The target is a cytosolic protein, or possibly one domain of it. The binder, a nanobody, meets it at a largely helical site that also takes in a loop at the end of the chain.

Target sequence: MTKKNTITVKQSNKLGFKLTDVKTGLQTLRNYANTLMLAKHAGADNGLLRYETDNFLETVFDMIEIYSNELDRVDFYLLECDNPEELKAYEAEGKGE

Starting nanobody: QVQLVESGGGLVQAGGSLRLSCGASGTSGKVYGMGWYRQASGKQRELVASIRFGIIIEYADSVKGRFTISRDNAKNTVYLQMNSLKPEDTAVYYCKADVYEDKRTYAYWGQGTQVTVSS

Modelled complex:
Amino acid sequence: MTKKNTITVKQSNKLGFKLTDVKTGLQTLRNYANTLMLAKHAGADNGLLRYETDNFLETVFDMIEIYSNELDRVDFYLLECDNPEELKAYEAEGKGE
Amino acid sequence: QVQLVESGGGLVQAGGSLRLSCGASGTSGKVYGMGWYRQASGKQRELVASIRFGIIIEYADSVKGRFTISRDNAKNTVYLQMNSLKPEDTAVYYCKADVYEDKRTYAYWGQGTQVTVSS
Repeated sequence: MTKKNTITVKQSNKLGFKLTDVKTGLQTLRNYANTLMLAKHAGADNGLLRYETDNFLETVFDMIEIYSNELDRVDFYLLECDNPEELKAYEAEGKGE
Repeated sequence: QVQLVESGGGLVQAGGSLRLSCGASGTSGKVYGMGWYRQASGKQRELVASIRFGIIIEYADSVKGRFTISRDNAKNTVYLQMNSLKPEDTAVYYCKADVYEDKRTYAYWGQGTQVTVSS
């Protein structure tokens, strides 16, 4: 590990909110999967189960892609980045400009 | 050129209802989240309700049981049904969209719609 970057309170909070979002997403996926498993165990209609499972898999795909990229950026900025311009760019990313 | 267009705000008596809507346009990215925030005069903007990935729904404690968020994914449009309105719900309500494009996430904000609840 090289020298850690110094980050501002705003940057630290932004990273923390991203981690909280990922945590909430993973907890929600677990709950959704559990609901599908209980419905299948209870003998729910096969057509409905197939439809809801397809929706679940699409959600898993999107969440994994998006949250994995978010975590890669958090990892980069906490452990690797020592470039002040990249840190400022990261802080500004979510403004929609 | 992402644009968010809010509508449905206005003046209503306490106990009344309003329905806000917000459409997102001008992006080829995936709009994976949408939500509503509000800012009362002299206060910080706060989360009211959000929905992400169609399954992650969050509400501020002050609106739980009274407000319902929903989304039409085909139109990238989010709705906020606001029932049992109270004077403390008076604020400018802003729509937010979370967009994923080119391996990055972006947040976009609407210009806001005024909601005023009279006693």

All structures and binding effects here are computed, not measured. Numbering runs sequentially along each chain, without an antibody scheme. Each variant carries swaps in the binder and is compared with the parent, the best design so far.

## Positions 53, 56 and 100

Is F53L+I56G+Y100P predicted to bind more tightly or more loosely than the parent? Far more loosely. In the parent, CDR2's Phe53 rests on target Asp62, Met63, Ile66 and Tyr67, and Ile56 on Gly25, Thr28 and Met63. CDR3's Tyr100 hydrogen-bonds to target Glu65 and Asn69. Shrinking all three probably removes too much contact, and no reliable pose emerges.

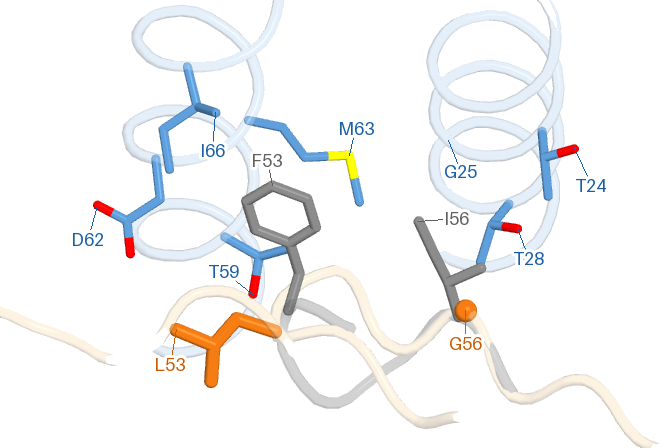
F53L+I56G laid onto the parent's pose near target Thr28, Met63 and Ile66, with old side chains gray, new ones orange and target residues blue. Here and below, any dashes link polar atoms that lie close in one sampled model; the text follows the consensus of the predictions, so the two can differ.

## Positions 52 and 100

Which way does predicted affinity move with R52K+Y100L? Downward. CDR2's Arg52 forms a salt bridge with target Asp21 and a hydrogen bond to Tyr67, whereas lysine here only grazes Asp21. Leu100 still lies against target Glu65 and Ile66, but has no hydroxyl for hydrogen bonding. Either loss could matter.

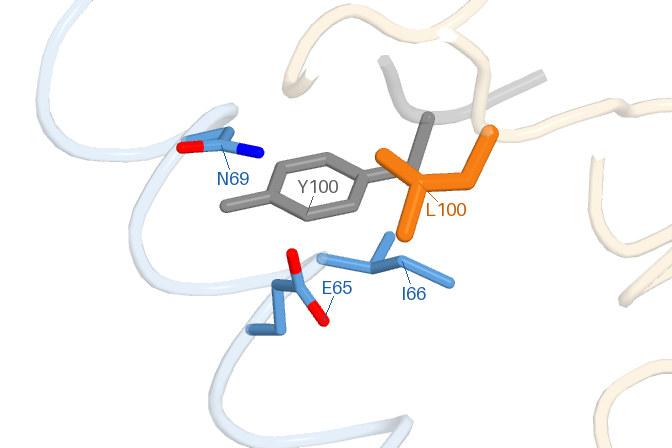
Y100L beside target Glu65, Ile66 and Asn69.

## Positions 55 and 106

Does I55E+Y106K weaken predicted binding? Yes, greatly. CDR2's Ile55 nestles among target Thr28, Leu29, Tyr32, Thr59 and Met63, and glutamate keeps only the Tyr32 contact. A charge probably suits this largely nonpolar patch poorly. Binder position 106 makes no lasting contact before or after.

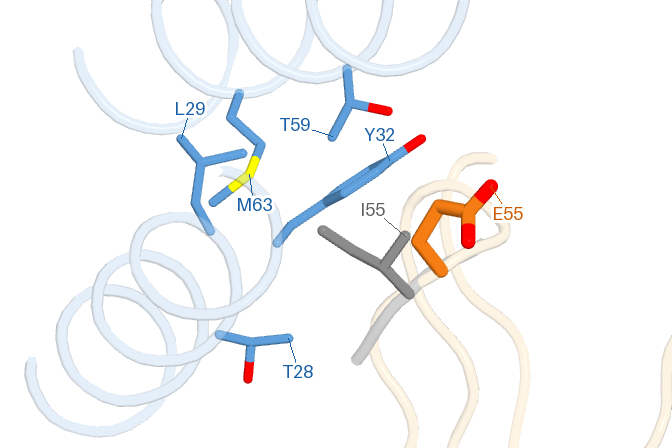
I55E among target Thr28, Leu29, Tyr32, Thr59 and Met63.

## Positions 32 and 104

Where does Y32G+R104E land in predicted affinity? Far below the parent, with no dependable pose. Glycine removes the CDR1 ring that leans on target Ile66. CDR3's Arg104 sits near target Arg73 but pairs with Glu93, so reversing its charge may relieve one repulsion while creating another.

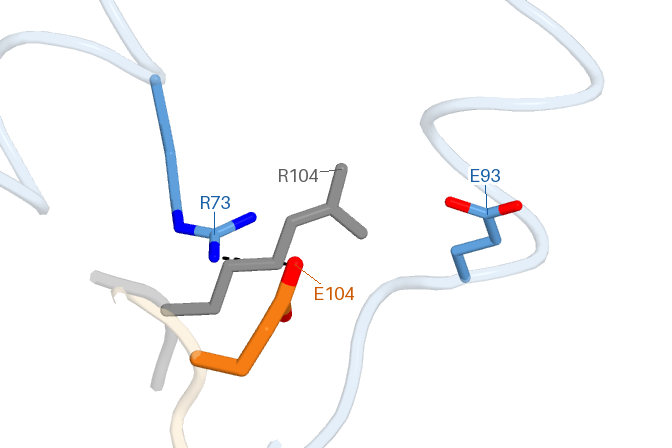
R104E with target Arg73 and Glu93.

## Positions 32 and 108

Is Y32N+Y108T a tighter or looser binder in the model? Much looser, and its placement is uncertain. Binder Tyr108 has no steady target contact, which casts suspicion on losing the ring against target Ile66, though Tyr108 could be supporting its own loop.

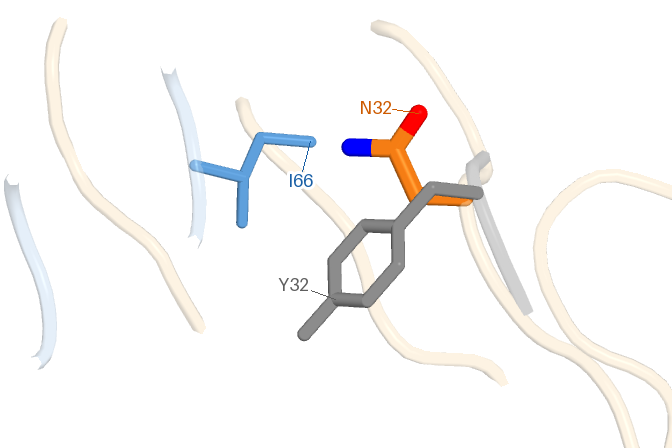
Y32N laid onto the parent's pose beside target Ile66.

## Positions 32 and 53

Which way does Y32H+F53Y shift computed affinity? Downward. Both swaps keep a ring. His32 still touches target Ile66, and Tyr53 holds Met63, Ile66 and Tyr67 but loses Asp62. Binder Thr105 also stops packing against target Glu70. These more polar rings may fit the nonpolar surface less well.

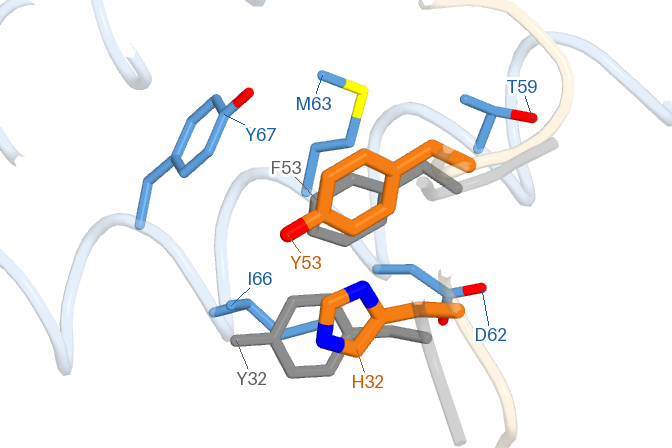
F53Y+Y32H near target Asp62, Met63, Ile66 and Tyr67.

## Positions 52, 105 and 107

Does R52K+T105I+A107D weaken predicted binding? No, it strengthens it, and this variant becomes the parent. In CDR3, Ile105 gives up threonine's hydrogen bond to target Glu70 but lies against both Glu70 and Ile66. Where Ala107 only brushes target Gly94, Asp107 makes backbone-to-backbone hydrogen bonds with Gly94 and Gly96. Lys52 keeps the Asp21 salt bridge this time, while binder Tyr100 loses its bond to Glu65. The new CDR3 contacts plausibly explain the gain, though no swap is tested alone.

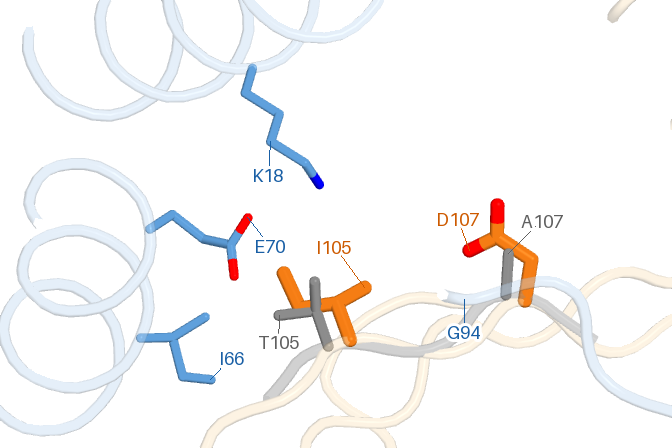
T105I+A107D with target Ile66, Glu70 and Gly94.

## Positions 102 and 105

Where does D102G+I105T fall in predicted affinity? Below the new parent. Thr105 recovers its hydrogen bond to target Glu70 but leaves Ile66. Binder Tyr100 bonds to Glu65 and Asn69 again, while backbone bonds from binder Lys103 and Asp107 disappear. Isoleucine's packing may be worth more than threonine's hydroxyl, or Gly102, which has no stable target contact, may loosen the loop.

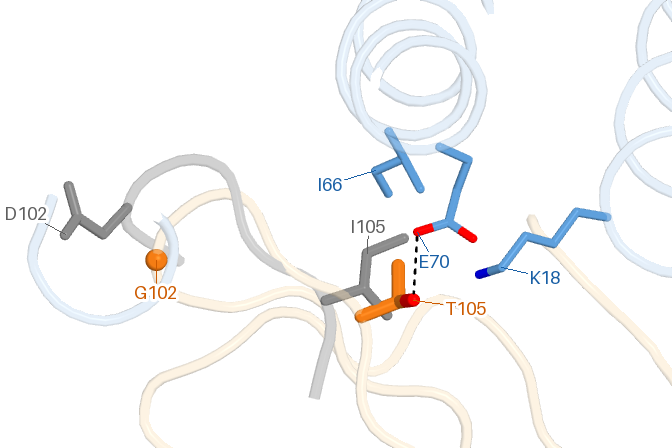
I105T+D102G with target Lys18, Ile66 and Glu70.

## Positions 53 and 106

Is F53L+Y106F predicted to be tighter or looser? Far looser, with no trustworthy pose. Tyr106, which touches target Gly94 in this parent, loses only its hydroxyl. The likelier cause is that leucine cannot replace Phe53's broad face across target Met63, Ile66 and Tyr67.

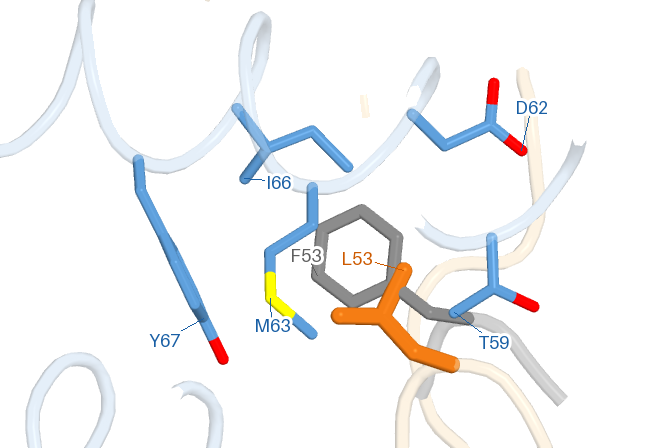
F53L near target Asp62, Met63, Ile66 and Tyr67.

## Positions 32 and 107

Which way does modelled affinity go with Y32R+D107E? Sharply down. Arg32 still reaches target Ile66, but Glu107 loses the backbone bonds to Gly94 and Gly96. Binder Arg104 also parts from target Glu93, and Ile105 from Glu70, suggesting a wider shift of CDR3.

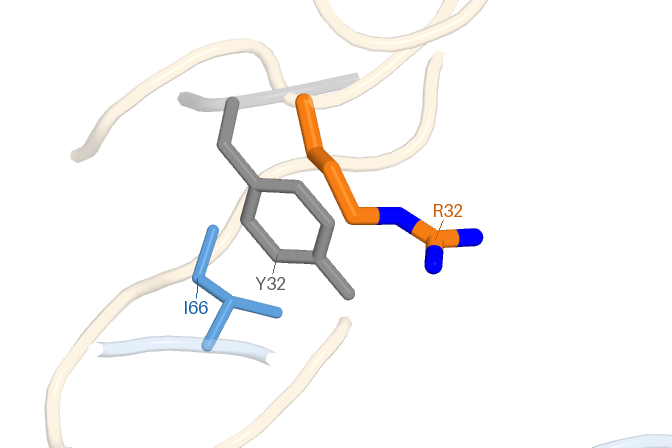
Y32R beside target Ile66.

## Positions 32 and 100

Does Y32M+Y100F make a weaker binder in the prediction? Yes, much weaker. The parent's tyrosines both touch target Ile66, with Tyr100 also covering Glu65 and Asn69. Nonpolar character alone seems insufficient to replace them, but without a credible pose the cause stays open.

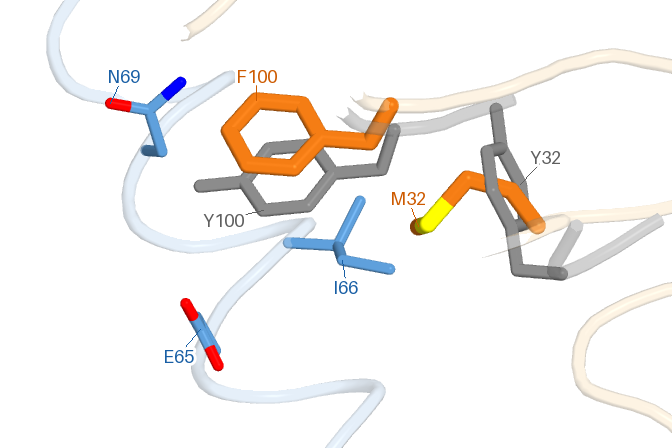
Y100F+Y32M laid onto the parent's pose near target Glu65, Ile66 and Asn69.

## Positions 55 and 106 again

Where does I55A+Y106D land in computed affinity? Far below the parent, without a settled pose. Alanine is probably too short to fill Ile55's place against target Thr28, Tyr32 and Thr59. Aspartate also replaces the ring on target Gly94 with a charge near an acidic loop.

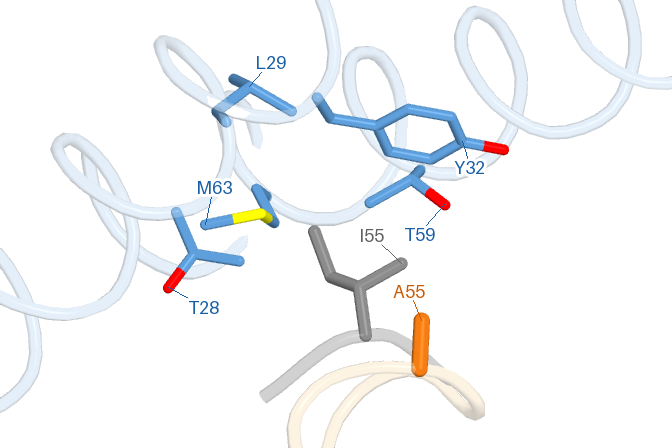
I55A among target Thr28, Leu29, Tyr32, Thr59 and Met63.

## Positions 52, 55 and 100

Is K52H+I55E+Y100L expected to bind more tightly or more loosely? Much more loosely, and no convincing pose forms. Histidine, usually neutral, is a doubtful substitute in the salt bridge to target Asp21. The other two swaps each appeared in an earlier losing variant, so all three may contribute.

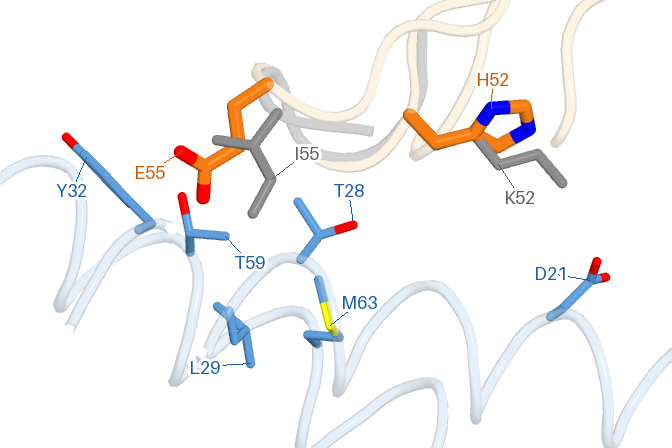
I55E+K52H laid onto the parent's pose near target Asp21, Thr28, Tyr32 and Met63.

## Positions 56 and 107

Which way does predicted affinity move with I56Y+D107N? Upward, making this the next parent. Tyr56 gives up isoleucine's contacts with target Thr28 and Met63 to lie along Asp21, Thr24 and Gly25, hydrogen-bonding to both the side chain and backbone of Asp21. Asn107 touches target Gly94 without the earlier backbone bonds, and binder Tyr100 regains its bond to Glu65. The tyrosine's reach and hydroxyl may drive the gain, though shedding a negative charge near the acidic loop could also help.

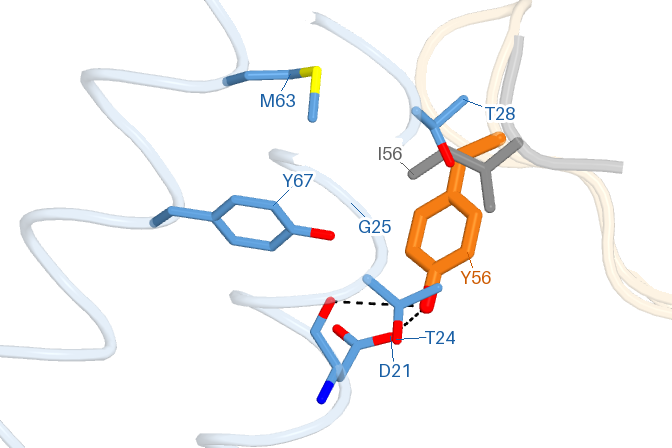
I56Y with target Asp21, Thr24, Gly25 and Thr28.

## Positions 32, 53 and 56

Does Y32D+F53Y+Y56F weaken modelled binding? Yes, severely, leaving no reliable pose. Phe56 lacks the hydroxyl that bonds to target Asp21, Asp32 puts a charge where a ring met Ile66, and Tyr53 adds polarity beside Met63. Their effects cannot be separated.

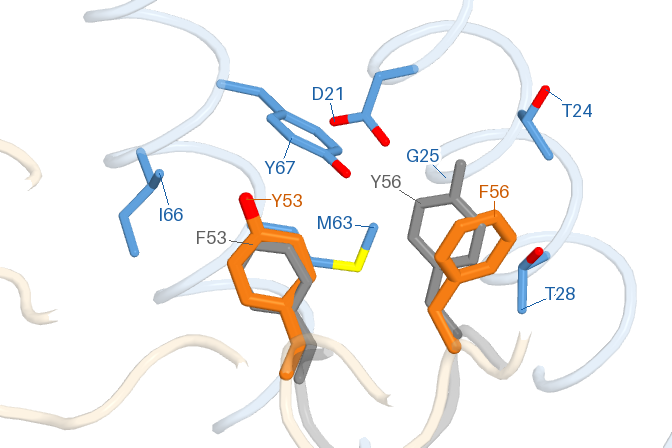
Y56F+F53Y laid onto the parent's pose near target Asp21, Met63, Ile66 and Tyr67.

## Positions 30 and 56

Where does K30N+Y56N stand in predicted affinity? Far below the parent. CDR1's Lys30 forms a salt bridge with target Asp62, which Asn30 hardly reaches. Asn56 hydrogen-bonds to target Thr28 instead of Asp21. That new bond apparently cannot repay the loss of both acidic partners.

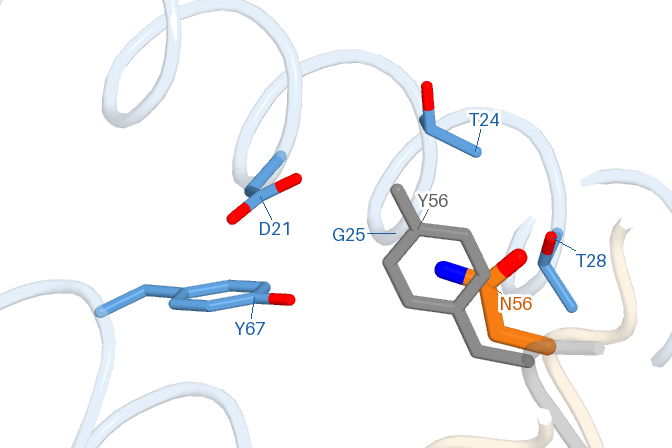
Y56N with target Asp21, Thr24, Gly25 and Thr28.

## Positions 30, 56 and 104

Is K30Y+Y56R+R104Y predicted to be tighter or looser? Far looser, with no dependable placement. The tyrosines cannot form the salt bridges to target Asp62 and Glu93. Arg56 could in principle pair with target Asp21, but any such benefit appears too small to compensate.

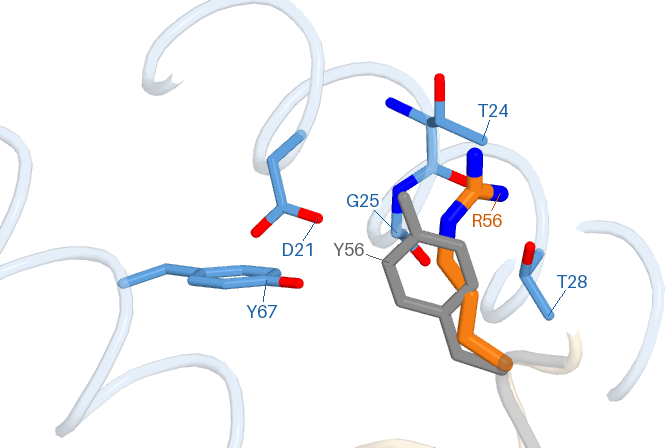
Y56R laid onto the parent's pose near target Asp21, Thr24 and Gly25.

## What the target wants

The best design carries R52K+I56Y+T105I+A107N. It is predicted to bind better than the start, with moderate confidence in its interface.

Final sequence: QVQLVESGGGLVQAGGSLRLSCGASGTSGKVYGMGWYRQASGKQRELVASIKFGIYIEYADSVKGRFTISRDNAKNTVYLQMNSLKPEDTAVYYCKADVYEDKRIYNYWGQGTQVTVSS

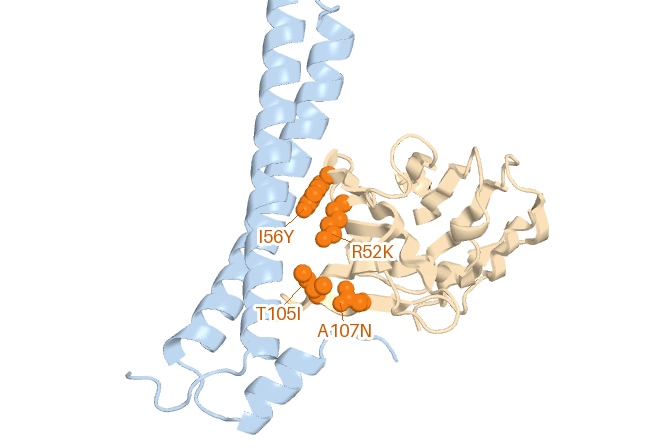
The final complex, with the target pale blue, the binder pale orange and side chains that differ from the start as orange spheres.

The predictions favor a nonpolar center: binder Phe53 over target Met63, Ile66 and Tyr67, binder Tyr32 against Ile66, and a bulky aliphatic Ile55 against target Thr28, Leu29 and Tyr32. Around it, they favor positive side chains at binder positions 30, 52 and 104, facing target Asp62, Asp21 and Glu93. Tyrosines at 56 and 100 combine packing with hydrogen bonds to target Asp21 and Glu65. Isoleucine suits position 105 beside target Glu70, and aspartate or asparagine is accepted at 107 beside Gly94.

The predictions argue against shrinking or charging the central side chains, giving up salt bridges, or removing those tyrosine hydroxyls. Every variant that alters binder position 30, 32, 53, 55, 100 or 104 fares worse, although swaps always come in groups, so each individual preference remains an inference.